Minibinder recognition of an HTH lysR-type domain-containing protein

The target is an HTH lysR-type domain-containing protein from Actinomycetes.

Target sequence: MDVTLLSAFVRVSEIGSISEAAPVLGYSQPGLSQRIQSLERRLGCRLFERGPQGVQLTDTGAAVLPYARILLTVADELAATARRPVG

Starting binder sequence: ERERERERERRRRRLRIFEVFLEMFEELKEEFEKEIEGGNKEDVKEAQKKFDEVEKFFKEIKKEAS

Predicted structure:
Amino acid sequence: MDVTLLSAFVRVSEIGSISEAAPVLGYSQPGLSQRIQSLERRLGCRLFERGPQGVQLTDTGAAVLPYARILLTVADELAATARRPVG
Amino acid sequence: ERERERERERRRRRLRIFEVFLEMFEELKEEFEKEIEGGNKEDVKEAQKKFDEVEKFFKEIKKEAS
């Protein structure tokens, strides 16, 4: 699983703007948008909709967000464990 | 009758979403198991325990969604 899809989703939901979130995550705007679209395709649902200030969560996106945060926490713990040298 | 069918369709969509998240979790767990071959055994056990708790959490939610 590419954890960058989860990071993209969570960060865009917090910032509310792909253009603002993209530099924070180190992606181009098209790169970030493609990651969001990839997650939406895998889930079979739209997570964001166009809003007056950029993007906002759909009802499904809001329901999914807690599970995405849990998976990202797990991925962060995995990365932390992988950095520790053998004993 | 038709309302029951629409409700069943909504449940199936939610179940598919939960199944996708469970698949994502299992992929992370497999990556973790590959990364720990040289890791500290106590840290590995603690991480494994957390993965098991999260897996149980997703399975309970999936069961309630069905």

All structures and changes in binding described here come from computational prediction, not from laboratory measurement.

1. The first candidate makes two swaps in the binder's first helix, glutamate 27 to tyrosine and glutamate 31 to aspartate. Both glutamates hydrogen-bond to the backbone of target Met1, and Glu27 also lies against that residue and forms a salt bridge with target Arg42. Predicted affinity decreases, so the starting design remains the current lead. The binder cannot be placed reliably, which leaves the loss of these polar links as only a possible cause.

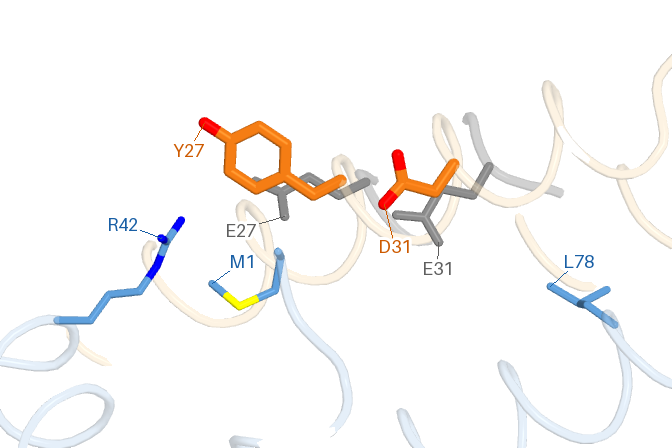
Binder glutamate 27 to tyrosine and glutamate 31 to aspartate, with old side chains gray, new ones orange, and target Met1, Arg42 and Leu78 blue. In every panel, a dashed line is a polar contact in that particular model; the description keeps to bonds found in a majority of the models.

2. Glutamate 27 to asparagine is paired with glutamate 46 to lysine, in the binder's second helix. Glu27 engages target Met1 and Arg42, while Glu46 has no steady partner. Predicted affinity increases greatly, and this candidate becomes the current lead. Asn27 only grazes target Asp2, but Lys46 rests against target Glu77, which loses its salt bridge to binder Lys50. Binder Ile17, Glu31 and Lys50 gain contacts with target Tyr67, Leu78 and Thr73, respectively. Replacing a negative charge with a positive one beside Glu77 plausibly helps, though neither swap is tested alone.

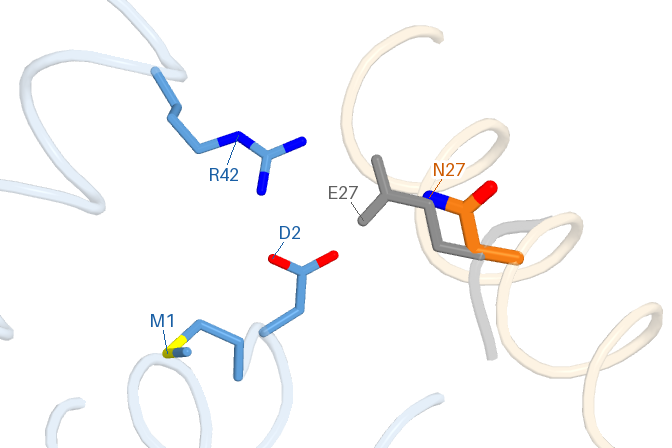
Binder glutamate 27 to asparagine, beside target Met1, Asp2 and Arg42.

3. Phenylalanine 32 to leucine alters a first-helix binder residue that lies against target Leu78. The swap is predicted to weaken binding sharply and is dropped. No dependable bound structure emerges. Since leucine is also hydrophobic, the size or flat face of the ring probably matters here.

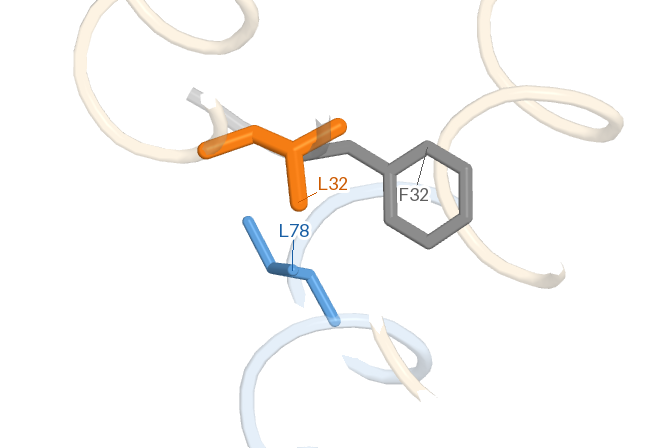
Binder phenylalanine 32 to leucine, beside target Leu78.

4. Each binder helix receives a swap, glutamate 31 to tyrosine in the first and lysine 50 to methionine in the second. Glu31 touches target Leu78, and Lys50 runs along target Thr73, Val74 and Glu77. Predicted affinity decreases steeply, and the current lead stands. The binder's placement becomes uncertain. Either a bulky ring at position 31 or the loss of positive charge near target Glu77 could be responsible.

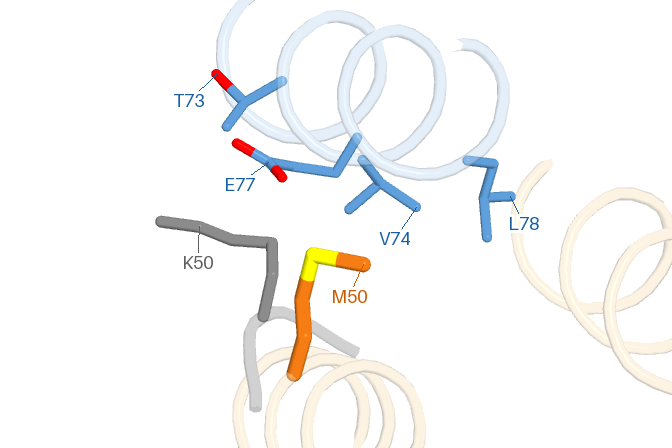
Binder lysine 50 to methionine, with target Thr73, Val74, Glu77 and Leu78.

5. Glycine 38 to isoleucine, at the end of the binder's first helix, accompanies asparagine 40 to tyrosine in the following loop. Gly38 brushes target Pro85 and Val86, and Asn40 brushes target Arg84, Pro85 and Gly87. The pair is predicted to weaken binding greatly and is not kept. There is no trustworthy complex to inspect, but larger side chains might strain the turn between the helices, where glycine and asparagine permit unusual backbone angles.

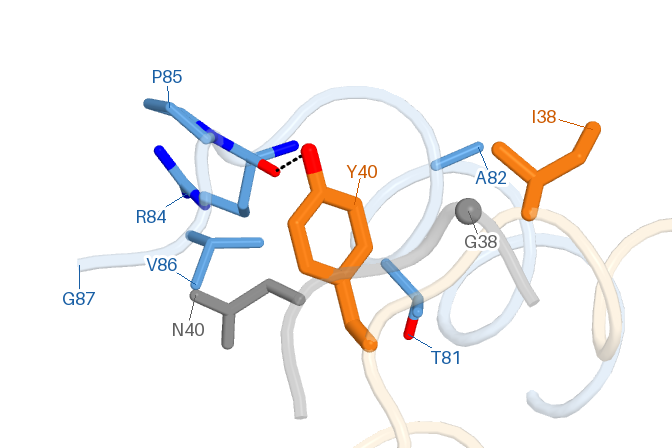
Binder glycine 38 to isoleucine and asparagine 40 to tyrosine, near target Arg84, Pro85, Val86 and Gly87.

6. This candidate combines glutamate 31 to glutamine with aspartate 43 to tyrosine, early in the binder's second helix. Glu31 touches target Leu78, and Asp43 forms a salt bridge with target Arg84. Predicted affinity is essentially unchanged, and the current lead is retained. Gln31 still meets Leu78, Tyr43 leans on target Thr81, and binder Met24 loses contact with target Arg42. Neither the charge at position 31 nor the salt bridge appears indispensable, although the swaps could offset each other.

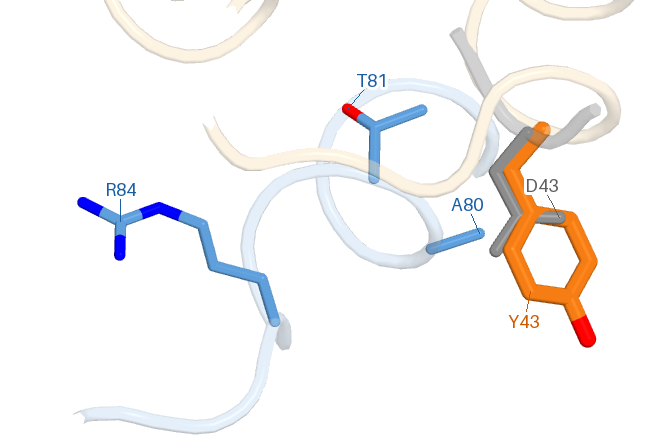
Binder aspartate 43 to tyrosine, with target Ala80, Thr81 and Arg84.

7. Glutamate 23 to aspartate and glutamate 35 to leucine both fall in the binder's first helix. Glu23 has no lasting target contact, whereas Glu35 rests on target Leu78. A large decrease in predicted affinity follows, and both swaps are discarded. The binding arrangement is unresolved, so contacts offer no explanation. Aspartate's poorer fit to a helix is one possibility, and the loss of a polar group at position 35 is another.

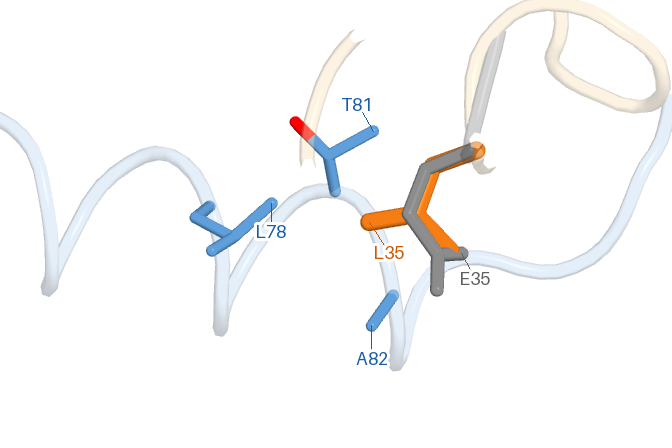
Binder glutamate 35 to leucine, with target Leu78, Thr81 and Ala82.

8. The binder's second helix takes phenylalanine 51 to arginine and phenylalanine 57 to tryptophan. Phe51 contacts target Val74, and Phe57 contacts target Tyr67 and Ile70. Together the swaps are predicted to weaken binding severely, leaving the current lead in place. No convincing docked arrangement results. Arginine would bring charge to a nonpolar surface and tryptophan may be too large, but their effects cannot be separated.

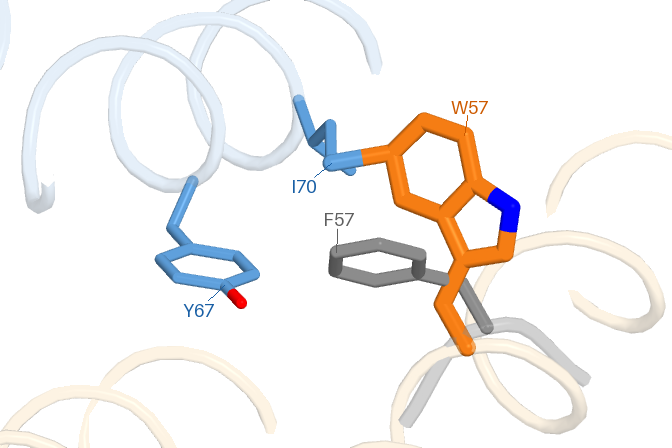
Binder phenylalanine 57 to tryptophan, beside target Tyr67 and Ile70.

9. Methionine 24 to leucine joins glutamate 31 to asparagine in the binder's first helix. Met24 reaches target Asp2, Arg42 and Leu71, while Glu31 touches target Leu78. Predicted affinity decreases markedly, and neither swap is kept. The complex is too uncertain to show new contacts. Branched leucine may fit less easily than flexible methionine, or asparagine may be too short for Leu78 and less suited to the helix.

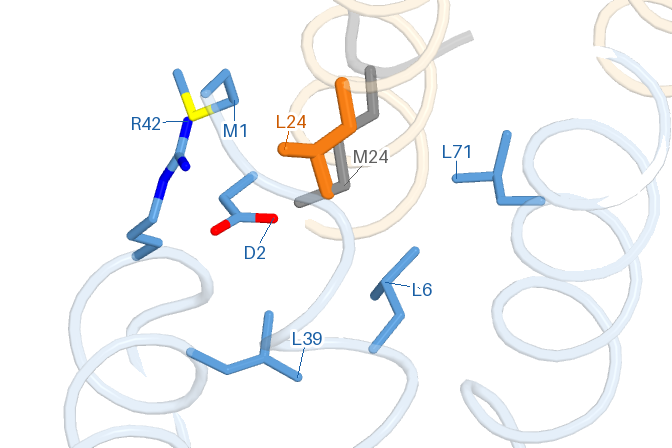
Binder methionine 24 to leucine, among target residues including Asp2, Arg42 and Leu71.

10. Phenylalanine 57 to leucine replaces the binder's second-helix ring that meets target Tyr67 and Ile70. This is predicted to weaken binding greatly, so Phe57 stays. Although the binder can no longer be positioned with confidence, the effect belongs to this swap alone. A smaller aliphatic group probably cannot reproduce the aromatic packing against Tyr67.

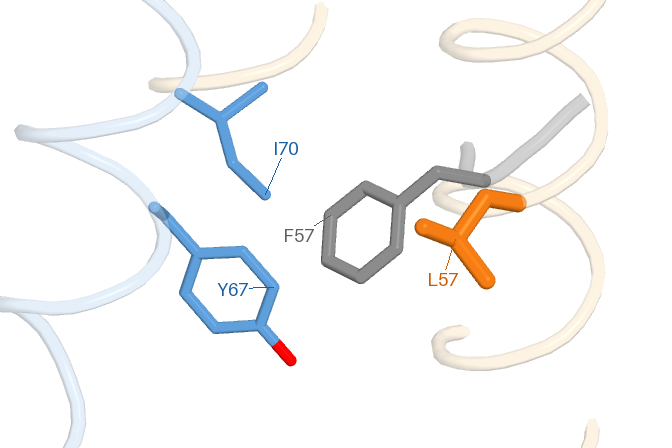
Binder phenylalanine 57 to leucine, beside target Tyr67 and Ile70.

11. Phenylalanine 21 to leucine, in the binder's first helix, comes with phenylalanine 57 to methionine in the second. Phe21 nestles among target Leu6, Leu43, Val64, Tyr67, Ala68 and Leu71, and Phe57 spans target Tyr67 and Ile70. Predicted affinity decreases sharply, and the current lead holds. Leu21 retains only Tyr67, and Met57 only Ile70. Contacts gained elsewhere, including binder Leu28 with target Leu71, apparently cannot make up for the underfilled hydrophobic sites, though either swap could dominate.

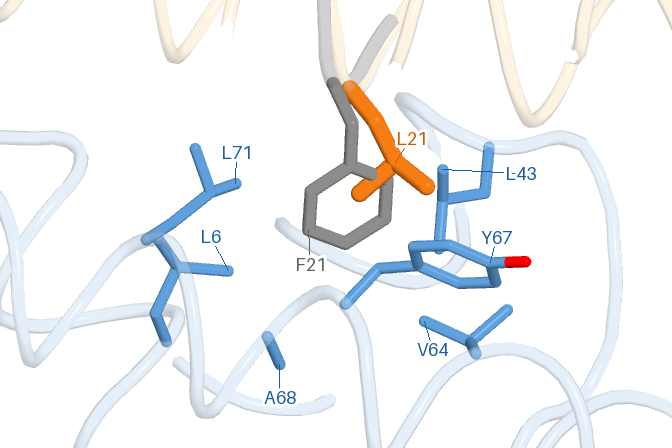
Binder phenylalanine 21 to leucine, with target Leu6, Leu43, Val64, Tyr67, Ala68 and Leu71.

12. Isoleucine 17 to valine and glutamate 23 to aspartate each shorten a side chain of the binder's first helix by one carbon. Ile17 touches target Leu43, Val64 and Tyr67, while Glu23 has no regular partner. The candidate is predicted to bind far more weakly and is set aside. Its bound geometry is unclear. Valine may fall short of the hydrophobic patch, but Asp23 also appears in candidate 7 and could contribute to both losses.

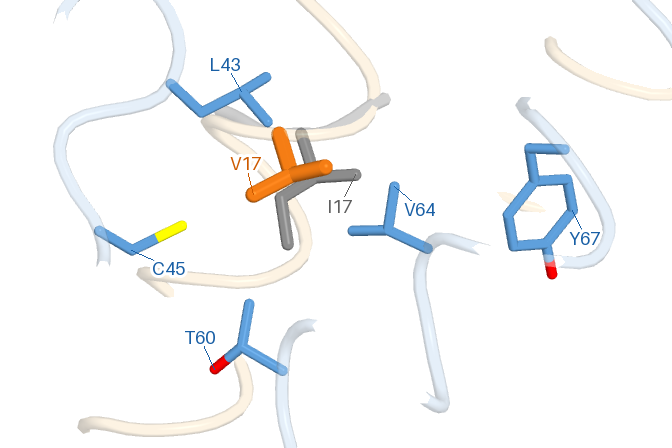
Binder isoleucine 17 to valine, with target Leu43, Cys45, Thr60, Val64 and Tyr67.

13. Valine 20 to phenylalanine and phenylalanine 25 to tryptophan enlarge side chains on the binder's first helix. Val20 meets target Arg42 and Leu43, and Phe25 meets target Leu71 and Val74. Predicted affinity decreases, so the swaps are not adopted. Both new residues keep the old partners, and Phe20 adds target Leu39. However, binder Phe21, Met24 and Glu31 lose target Leu43, Arg42 and Leu78, respectively, suggesting that the extra bulk displaces other packing.

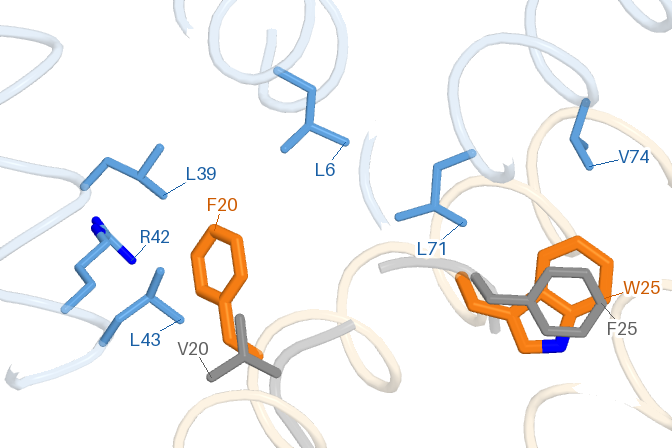
Binder valine 20 to phenylalanine and phenylalanine 25 to tryptophan, near target Leu39, Arg42, Leu43, Leu71 and Val74.

14. Methionine 24 to alanine trims the first-helix binder side chain that contacts target Asp2, Arg42 and Leu71. The swap is predicted to strengthen binding and enters the current lead. Ala24 only skims target Met1 and Leu71, but binder Glu35 now reaches target Ala82, and binder Phe51 reaches target Leu78. A small, helix-favoring residue may let the binder settle more closely, a reading compatible with the result for leucine in candidate 9.

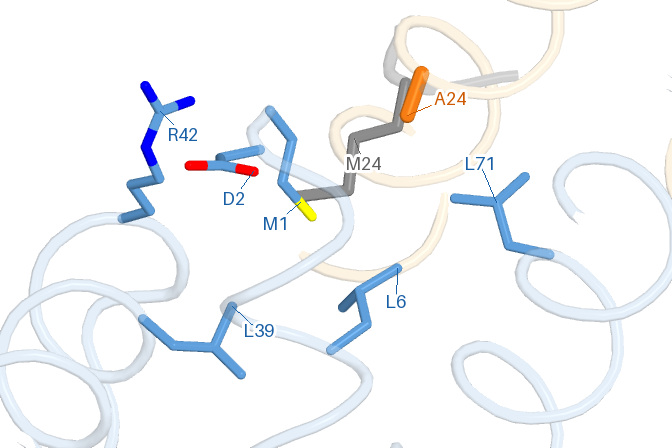
Binder methionine 24 to alanine, among target residues including Met1, Asp2, Arg42 and Leu71.

15. Glycine 39 to serine changes a binder loop residue in light contact with target Thr81. Predicted affinity stays about level, and the current lead keeps its glycine. Ser39 hydrogen-bonds to the backbone of Thr81, while binder Phe51 loses target Leu78. The gain and loss may cancel, or the new bond may be worth little in competition with water.

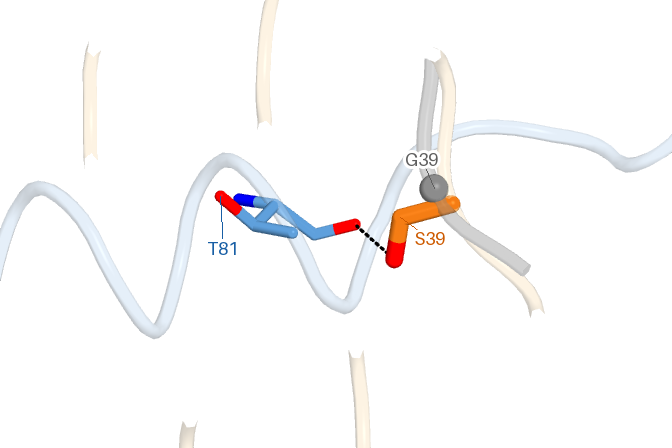
Binder glycine 39 to serine, beside target Thr81.

16. Asparagine 27 to glutamate restores a starting residue of the binder's first helix, alongside glycine 38 to arginine at that helix's end. Neither Asn27 nor Gly38 touches the target consistently in the current lead. Predicted affinity increases, and both swaps are carried forward. Glu27 regains its hydrogen bond to the backbone of target Met1, and Arg38 lies against target Pro85. Holding both ends of the target chain may explain the gain, but the share of each swap is unknown.

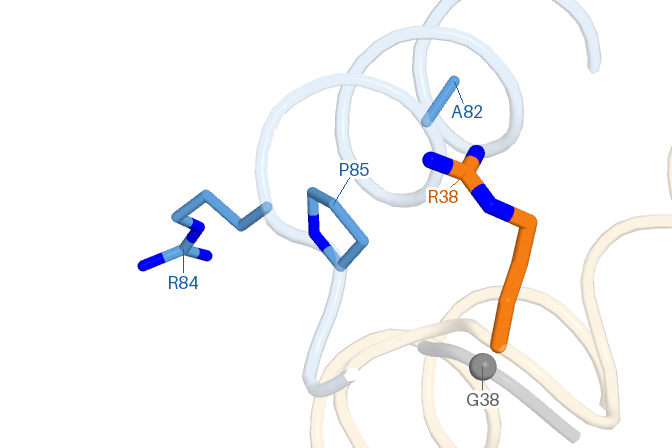
Binder glycine 38 to arginine, with target Ala82, Arg84 and Pro85.

17. Phenylalanine 18 to isoleucine replaces a ring on the binder's first helix that touches target Tyr67. This is predicted to strengthen binding, and the candidate takes over as the current lead. Ile18 keeps the Tyr67 contact, and binder Leu28 picks up target Val3. An aromatic group seems unnecessary at position 18, although the local contacts do not explain why isoleucine is preferred.

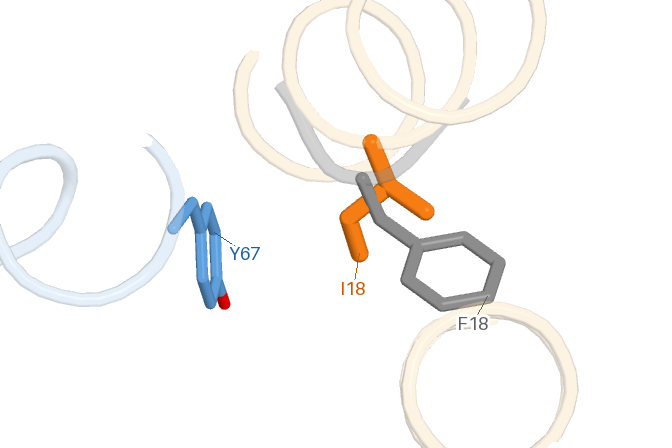
Binder phenylalanine 18 to isoleucine, beside target Tyr67.

18. Arginine 14 to methionine, in the binder's first helix, is combined with lysine 50 to valine in the second. Arg14 has no stable target contact, while Lys50 lies along target Thr73, Val74 and Glu77. Predicted affinity decreases greatly, and both swaps are dropped. Met14 finds target Ala63, but Val50 keeps only Val74 and Glu77. Binder Ile17, Ala24 and Leu28 also lose target Tyr67, Met1 and Val3, respectively, although Leu28 gains Val74. Candidate 4 likewise removes Lys50, hinting that its charge matters, but neither candidate isolates it.

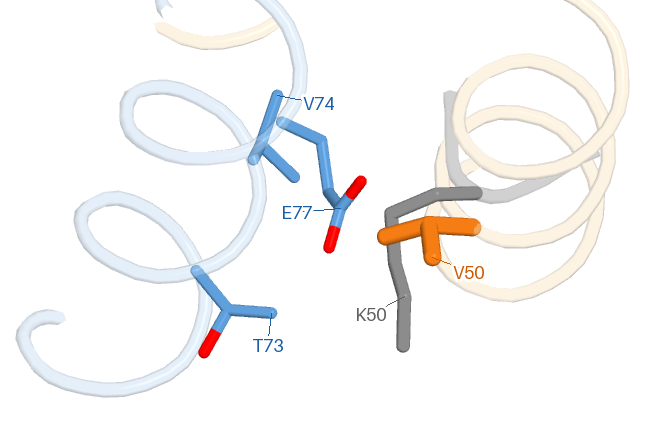
Binder lysine 50 to valine, with target Thr73, Val74 and Glu77.

19. Alanine 47 to valine enlarges a second-helix binder residue that sits against target Glu77. The swap is predicted to weaken binding, so alanine stays. Val47 still touches Glu77, but binder Lys46 loses the packing and salt bridge it has with that residue in the current lead, and binder Asp43 loses target Thr81. The branched side chain probably crowds the neighboring charge pair.

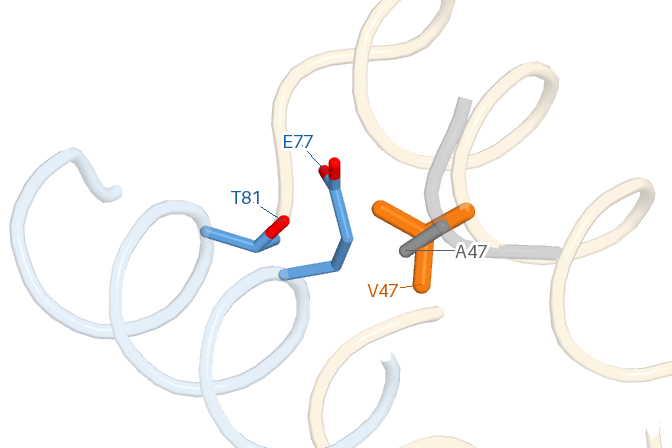
Binder alanine 47 to valine, with target Glu77 and Thr81.

The best design overall is candidate 17, which has a confidently modelled interface and far higher predicted affinity than the start. It carries phenylalanine 18 to isoleucine, methionine 24 to alanine, glycine 38 to arginine and glutamate 46 to lysine, with position 27 back at its original glutamate.

Final binder sequence: ERERERERERRRRRLRIIEVFLEAFEELKEEFEKEIERGNKEDVKKAQKKFDEVEKFFKEIKKEAS

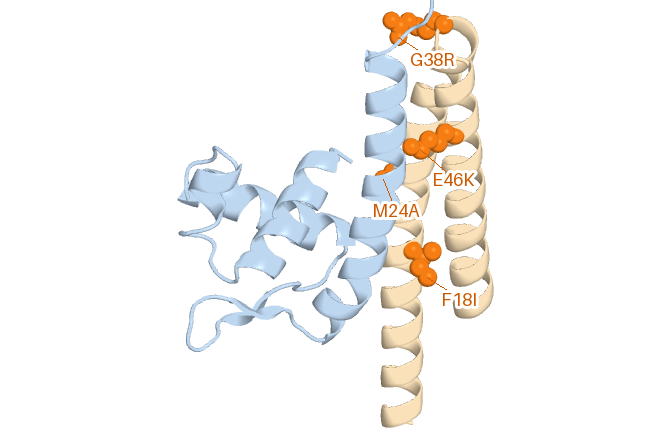
The final complex, with the target pale blue, the binder pale orange, and side chains that differ from the start as orange spheres.

The predictions favor a binder whose two helices cover the target's hydrophobic stripe from Val64 to Leu78. They favor phenylalanine at binder position 32, against target Leu78, and at 57, against target Tyr67 and Ile70, since leucine alone at either site greatly lowers predicted affinity. Paired swaps suggest, less firmly, keeping binder Phe21 in its nonpolar pocket, along with Ile17, Val20, Phe25 and Phe51. Isoleucine is preferred to phenylalanine at binder position 18, and small alanine is favored at 24 and 47.

Around this core, the predictions favor binder Lys46 and Lys50 near target Glu77, binder Glu27 at the backbone of target Met1, and binder Arg38 against target Pro85, although each preference rests on combined swaps. They disfavor shrinking the core aromatic rings, enlarging positions 20 and 25 together, and crowding position 47. Candidates that remove the charge at 50 or place aspartate at 23 also fare poorly. An added contact is no assurance of stronger predicted binding when the rest of the interface gives up packing to accommodate it.